# Redesigning a minibinder against a YdhG-like protein

The starting design was a 64-residue helical minibinder against a YdhG-like domain-containing protein from the Terrabacteria group. All structures and binding effects here, however plausible, were computed rather than measured.

Target sequence: METFEEFLETIENPDHREQTKKVLDWVSESYPELGQRIGWNQPMFTHHGTFILAFSTSKKHLAVSPEKAGIDYFADEIRKAGHDHSKMLVRFPWGKPVDYELLGKMIEFNIKDKAECTTFWRK

Starting design: MTKNEKALKKYLEKNGIPYTEESLIKYAKKVGAEEILKEYEEGKLDLFESFWTVMLIEDMKKDQ

This is the structural model for those sequences.
Amino acid sequence: METFEEFLETIENPDHREQTKKVLDWVSESYPELGQRIGWNQPMFTHHGTFILAFSTSKKHLAVSPEKAGIDYFADEIRKAGHDHSKMLVRFPWGKPVDYELLGKMIEFNIKDKAECTTFWRK
Amino acid sequence: MTKNEKALKKYLEKNGIPYTEESLIKYAKKVGAEEILKEYEEGKLDLFESFWTVMLIEDMKKDQ
Repeated sequence: METFEEFLETIENPDHREQTKKVLDWVSESYPELGQRIGWNQPMFTHHGTFILAFSTSKKHLAVSPEKAGIDYFADEIRKAGHDHSKMLVRFPWGKPVDYELLGKMIEFNIKDKAECTTFWRK
Repeated sequence: MTKNEKALKKYLEKNGIPYTEESLIKYAKKVGAEEILKEYEEGKLDLFESFWTVMLIEDMKKDQ
């Protein structure tokens, strides 16, 4: 698997596929400076080779990882918004709106916080 | 099983990791990602999400 389009083809539910495509396109269009790659068969966005944000899909959710640091930094906002989350993931149930404002905040936080990062992951 | 889940299963098996709950427990302990096991047991993560997260943590530790 090498492209986001190949990843999208793995999503058998057409509504889940369309919502996931809208989110990936929104990130690409809003942050054209981000690179794209597939990591562990899931779509990832990078900035100058460092990880910024990844998406994954399950039967119940679109999941997003901004690294643990991104979850921790936005923990109060995630809780106040009522989003289900884990240590590494924020989850948006299928059939409900994706929180694009939170996505943008996580992306911009990681771009800024990792501006001097020379490795794929935060140290 | 979705195609996405089948692809992850295939990747894990090529690396000697069966796609099972028993294997998740062993793998997460080996990686030092036992907090993921707690979240899995609490129903906060499914099997796919748990393996994916442990794989990310493993790569983070190797990148150090």

Residues are the binder's unless marked as the target's. Helix 4 supplied most of the interface: Trp52 lay against the target's strands, Glu49 formed a salt bridge with target Arg91, and later turns met target Trp40, Met88 and Trp121. Helix 1 reached target Thr10, Trp40 and Gln42, while helix 3 rested against target Ser86 and Lys87.

Each trial altered the template, meaning the best design so far.

## Trial 1: E39G and L45G

Glu39 and Leu45 both touched target Ser86, and Glu39 hydrogen-bonded to the backbone of target Lys87. With two glycines, predicted binding was weaker. No reliable pose emerged, perhaps because glycine removes side-chain contacts and loosens the backbone.

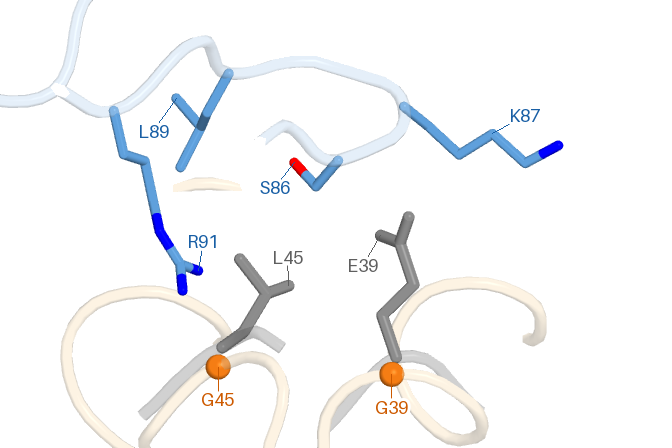
E39G and L45G overlaid on the template's pose near target Ser86 and Lys87, with old side chains gray, new ones orange and target residues blue. In every panel, a dashed line is a polar contact in that particular model; a bond that most other predictions lack is treated as absent in the text.

## Trial 2: E49H and W52L

These substitutions replaced the salt-bridging Glu49 and the Trp52 ring, which covered target Gln42, Ala54, Ser56 and Leu89. The calculation disfavored the pair and could not place the binder confidently. Losing either the charge or the broad ring could have been responsible.

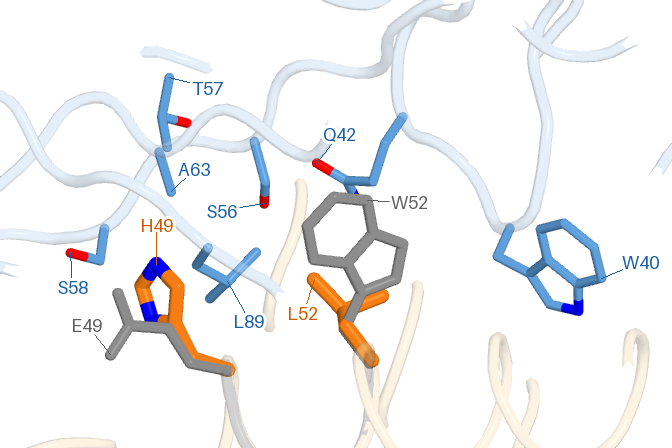
E49H and W52L overlaid on the template's pose near target Gln42, Ser56 and Leu89.

## Trial 3: K44Y and L56V

Lys44's backbone hydrogen-bonded to target Arg91, and Leu56 touched target Trp40 and Trp121. Predicted binding was about the same, and the template stayed. In an altered pose, Tyr44 had no lasting contact and Val56 met target Met88 and Trp121.

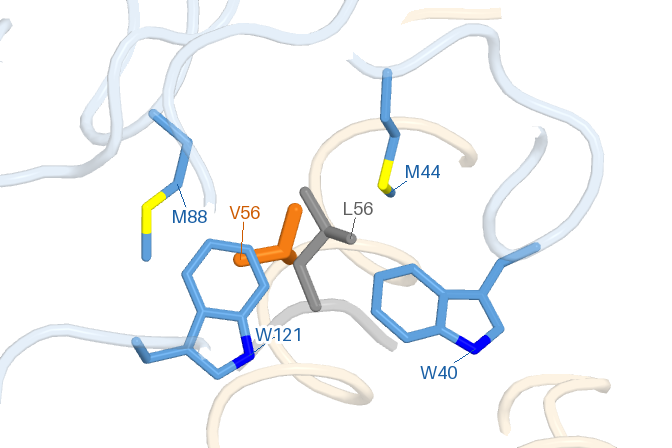
L56V among target Trp40, Met88 and Trp121.

## Trial 4: A7L and M55L

Ala7 in helix 1 grazed target Asn41, while Met55 lay against target Trp40. The variant was predicted to bind more tightly and became the template. Leu7 reached target Thr10, Leu55 kept the tryptophan contact, and Ile57 met target Met88, suggesting fuller nonpolar packing.

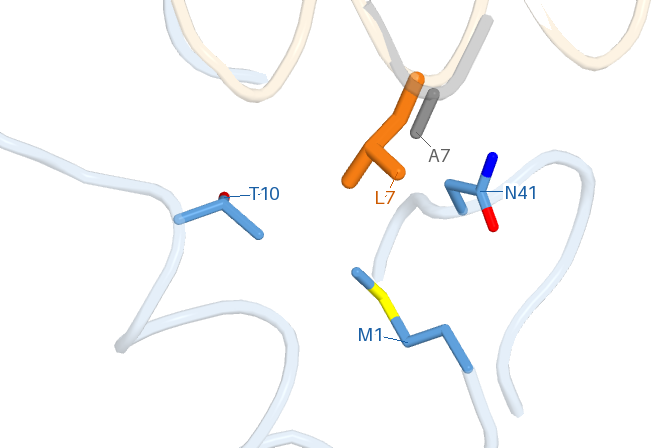
A7L beside target Met1, Thr10 and Asn41.

## Trial 5: P18K and E49D

Pro18, in a loop, had no stable target contact; Glu49 engaged target His61, Leu89 and Arg91. Together the substitutions were predicted to boost binding greatly, and both were carried forward. Asp49 kept the same partners and Lys18 found none, leaving the gain unexplained.

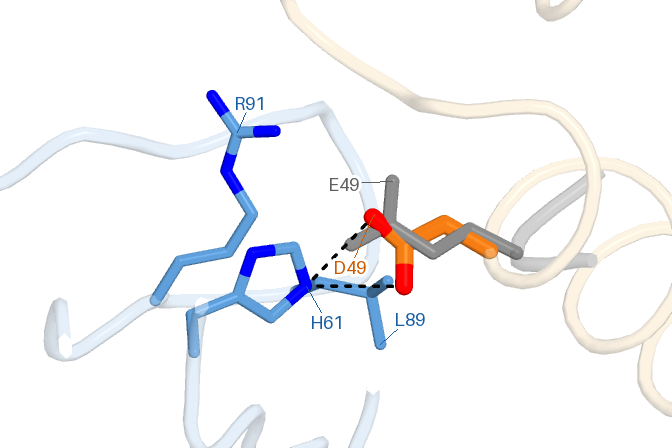
E49D beside target His61, Leu89 and Arg91.

## Trial 6: D49E and L56M

Asp49, paired with target Arg91, reverted to glutamate, while Leu56, among target Trp40, Met88 and Trp121, became methionine. Predicted binding was far stronger, making this the template. Both positions retained their partners; Asn4 gained a hydrogen bond to target Ser56, and Phe48 met target Gln42. Flexible methionine may have seated the helix better, though neither substitution was tested alone.

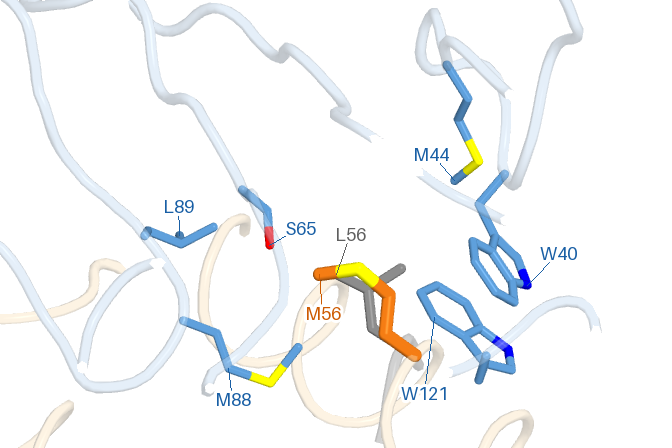
L56M among target Trp40, Met88 and Trp121.

## Trial 7: K44E and D46E

In the loop before helix 4, Lys44's backbone bonded to target Arg91, and Asp46 brushed target Ser58 and Arg91. The pair was predicted to be very harmful. Glu44 kept its bond and Glu46 bonded to target Ser58, but Gly43 lost its backbone bond to target Arg91 and Leu45 left target Leu89. The added negative charge may have shifted the loop.

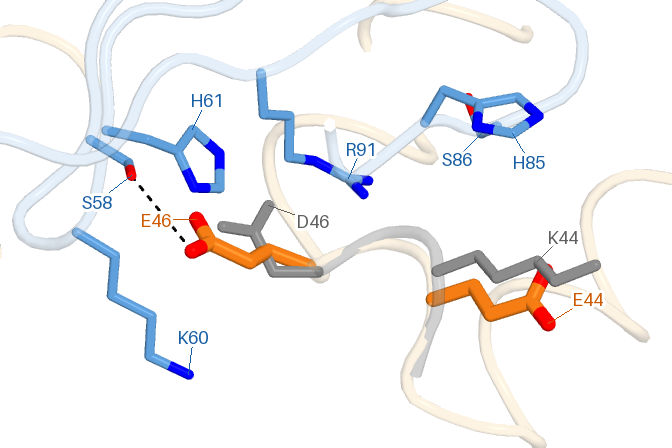
K44E and D46E near target Ser58 and Arg91.

## Trial 8: D46E and E49D

Asp46 lay at the interface's edge, and Glu49 held target His61, Leu89 and Arg91. Exchanging the two acids was predicted to diminish binding. Glu46 gained a salt bridge to target Lys60 and Asp49 kept its partners, but Phe48 left target Gln42. Exposed salt bridges often add little.

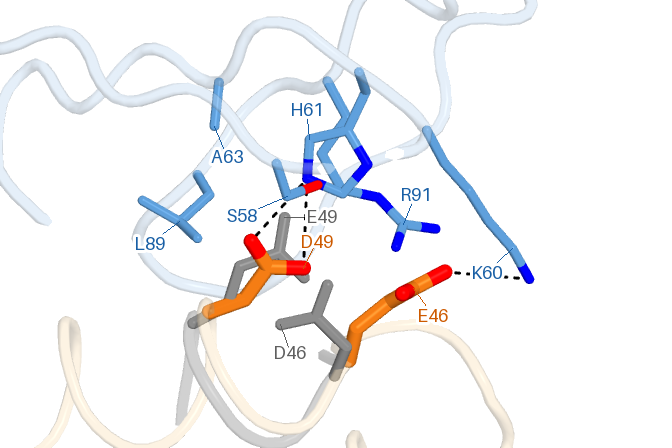
D46E and E49D near target Lys60, His61 and Arg91.

## Trial 9: K44Y and L55W

Aromatic residues replaced Lys44, beside target Arg91, and Leu55, against target Trp40. The calculation strongly disfavored them. Trp55 touched target Trp40 and Met44, but Met56 lost that tryptophan, and Gly43 and Leu45 lost contacts too. The added bulk may have displaced neighbors.

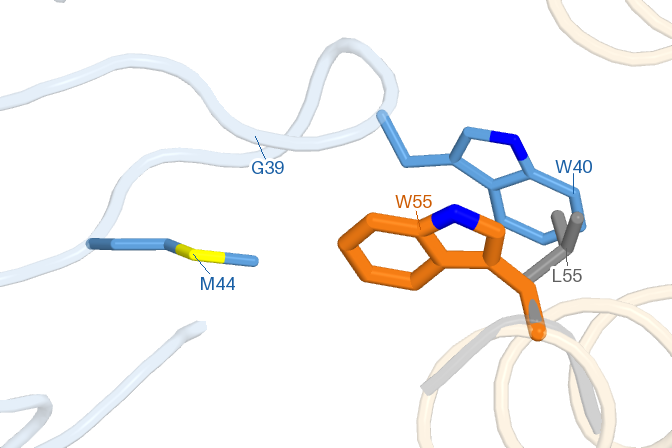
L55W beside target Trp40 and Met44.

## Trial 10: Y11Q and E49D

Tyr11 leaned on target Trp40, and Glu49 paired with target Arg91. This variant was predicted to bind more weakly. Both contacts survived and Gln11 hydrogen-bonded to target Asn41, but losses at Gly43, Leu45 and Phe48 possibly outweighed that gain.

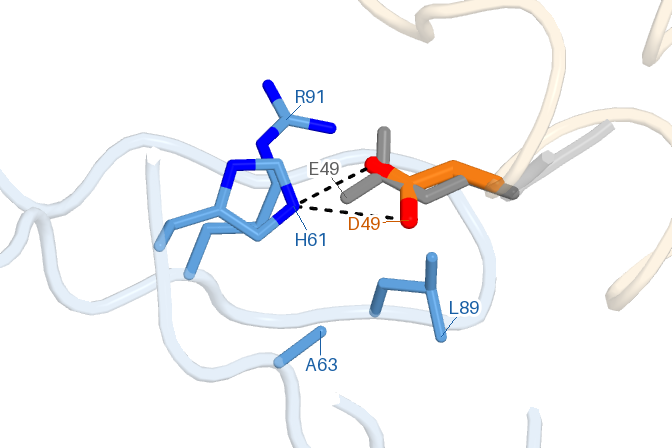
E49D near target His61, Leu89 and Arg91.

## Trial 11: K3E and M56F

Lys3 touched target Thr10 and Glu12; Met56 sat among target Trp40, Met88 and Trp121. Predicted binding was far weaker, with no dependable pose. Repulsion between Glu3 and target Glu12, or crowding by the rigid phenyl ring, could explain this.

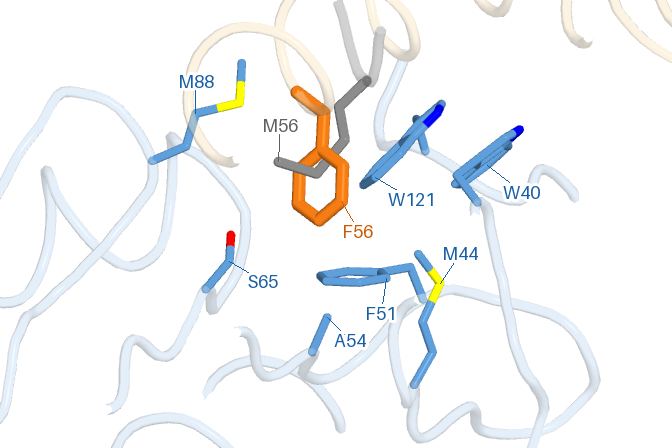
M56F among target Trp40, Met88 and Trp121.

## Trial 12: G43K and F48I

Gly43's backbone bonded to target Arg91, and Phe48 touched target Gln42. The substitutions were predicted to diminish binding sharply. Lys43 formed a salt bridge with target Asp84 but approached the like-charged target Arg91, while Ile48 met target Ser58. Asn4 also lost hydrogen bonds, suggesting a wider disturbance.

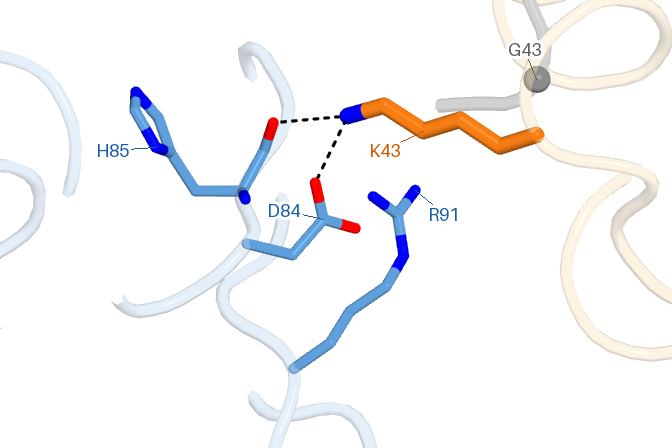
G43K near target Asp84, His85 and Arg91.

## Trial 13: E35Q and M60Q

Glu35 touched target Lys87, and Met60 touched target Met88 and Trp121. The glutamines were predicted to be harmless but were not adopted. Gln35 kept its partner and Gln60 only the tryptophan, so both sites apparently tolerated a neutral polar side chain.

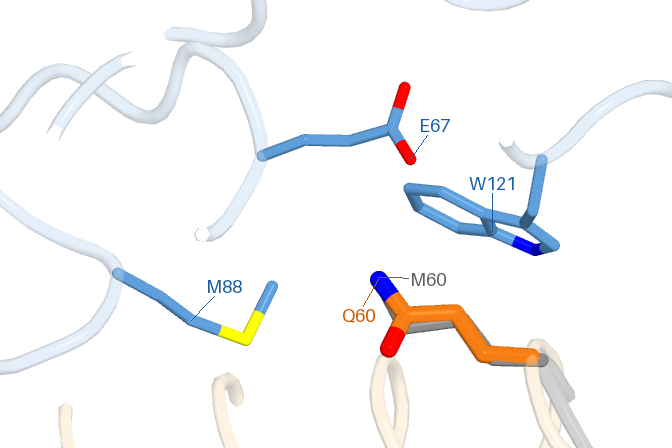
M60Q near target Met88 and Trp121.

## Trial 14: K3E and M60L

Lys3, beside target Glu12, reversed its charge, and Met60, against target Met88 and Trp121, became leucine. The variant was predicted to bind far more weakly, and its placement was uncertain. Sharing K3E with trial 11, it again suggested charge repulsion.

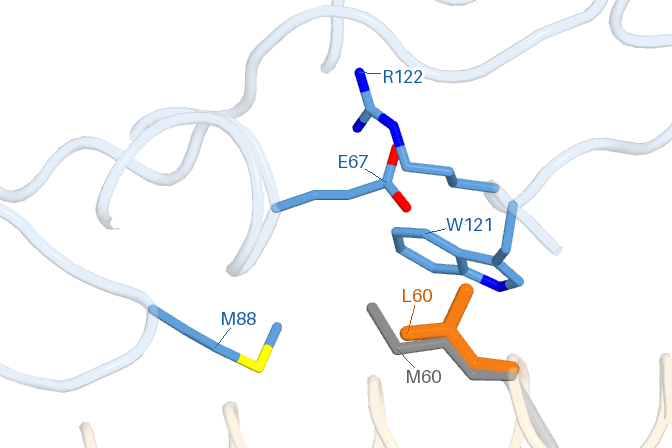
M60L overlaid on the template's pose near target Met88 and Trp121.

## Trial 15: K3R and L55I

Lys3 lay along target Thr10 and Glu12, and Leu55 against target Trp40. Predicted binding was essentially unchanged, so the template stayed. Both replacements kept those contacts, and Arg3 bonded to the backbone of target Glu9. Preserving charge and approximate size probably sufficed.

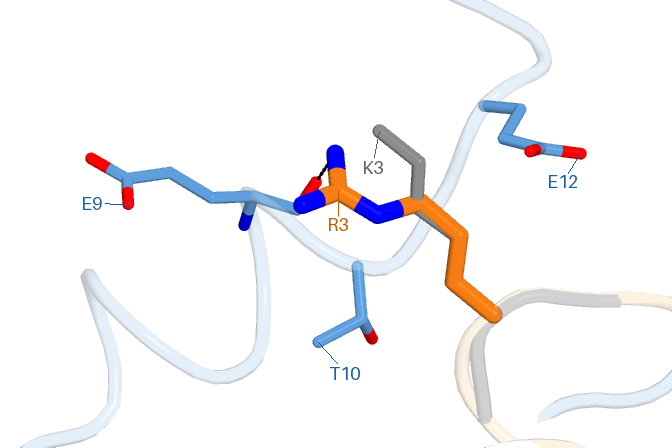
K3R beside target Glu9, Thr10 and Glu12.

## Trial 16: K3E and N4A

Lys3 neighbored target Glu12, while Asn4 hydrogen-bonded to target Gln42, Ser56 and the Thr57 backbone. The calculation heavily disfavored this pair and gave no trustworthy pose. Removing the amide may have compounded the suspected repulsion.

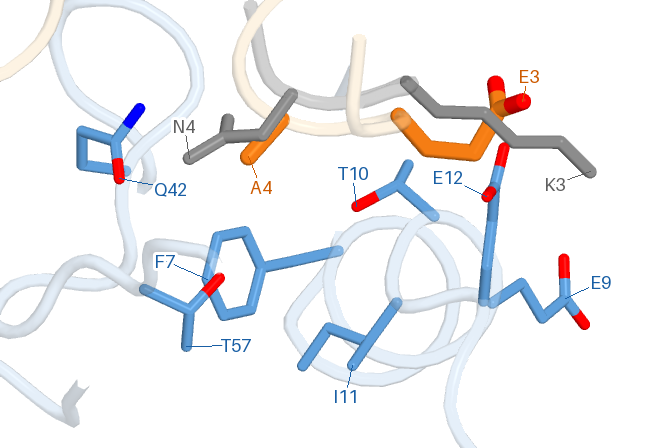
K3E and N4A near target Glu12, Gln42 and Thr57.

## Trial 17: L7V and I57M

Leu7 skimmed target Met1, Thr10 and Asn41, and Ile57 touched target Met88. Predicted binding was much weaker. Val7 settled against target Asn41 and Met57 kept its partner, so the contacts offered no clear explanation.

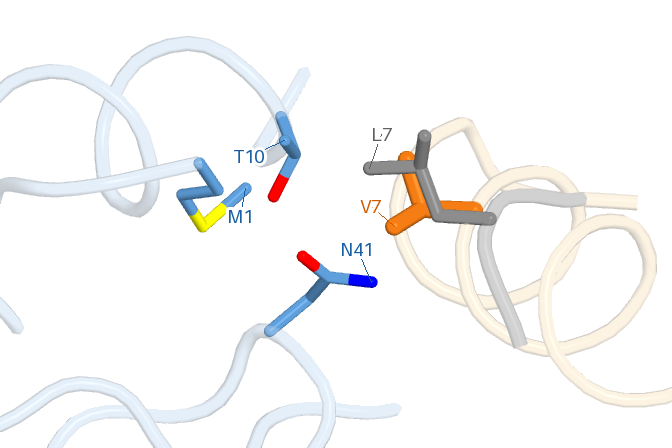
L7V beside target Met1, Thr10 and Asn41.

## Trial 18: M1Y and K3S

Met1 lightly brushed target Lys59, and Lys3 touched target Thr10 and Glu12. These substitutions were predicted to be very harmful. Tyr1 found no steady partner, while Ser3 hydrogen-bonded to both of lysine's former neighbors. The missing positive charge, or contacts lost at Gly43 and Phe48, may have mattered more.

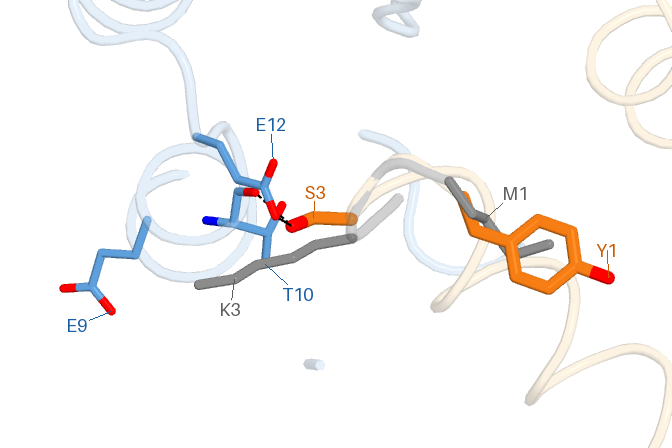
M1Y and K3S with target Glu9, Thr10 and Glu12.

## The final design and the target's preferences

The best design came from trial 6 and was predicted to bind far more tightly than the start. It carried A7L, P18K, M55L and L56M, with Glu49 restored.

Final design: MTKNEKLLKKYLEKNGIKYTEESLIKYAKKVGAEEILKEYEEGKLDLFESFWTVLMIEDMKKDQ

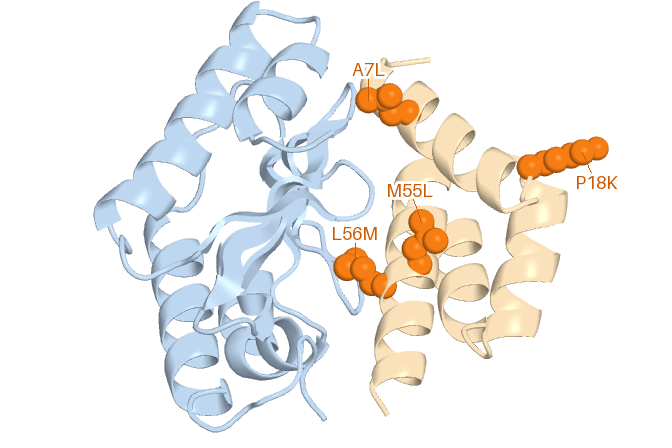
The final complex, with the target pale blue, the binder pale orange and side chains differing from the start as orange spheres.

Because substitutions came in pairs, preferences at single positions remain inferences. The predictions favored a nonpolar face on helix 4: tryptophan at 52 over the target's strands, leucine or isoleucine at 55 against target Trp40, and methionine at 56 among target Trp40, Met88 and Trp121, supported by Ile57 and, from helix 1, Leu7 and Tyr11.

Around that core, they favored an acid at 49, probably glutamate, for target Arg91; lysine or arginine at 3 near target Glu12; and Asn4 for hydrogen bonding. They also favored keeping Glu39 and the Gly43–Leu45 loop, whereas positions 35 and 60 accepted glutamine.

Disfavored designs included those with glutamate or serine at 3, aromatic rings at 55 or 56, glycines at 39 and 45, or lysine at 43. New hydrogen bonds and salt bridges often failed to improve predicted binding when existing contacts were lost.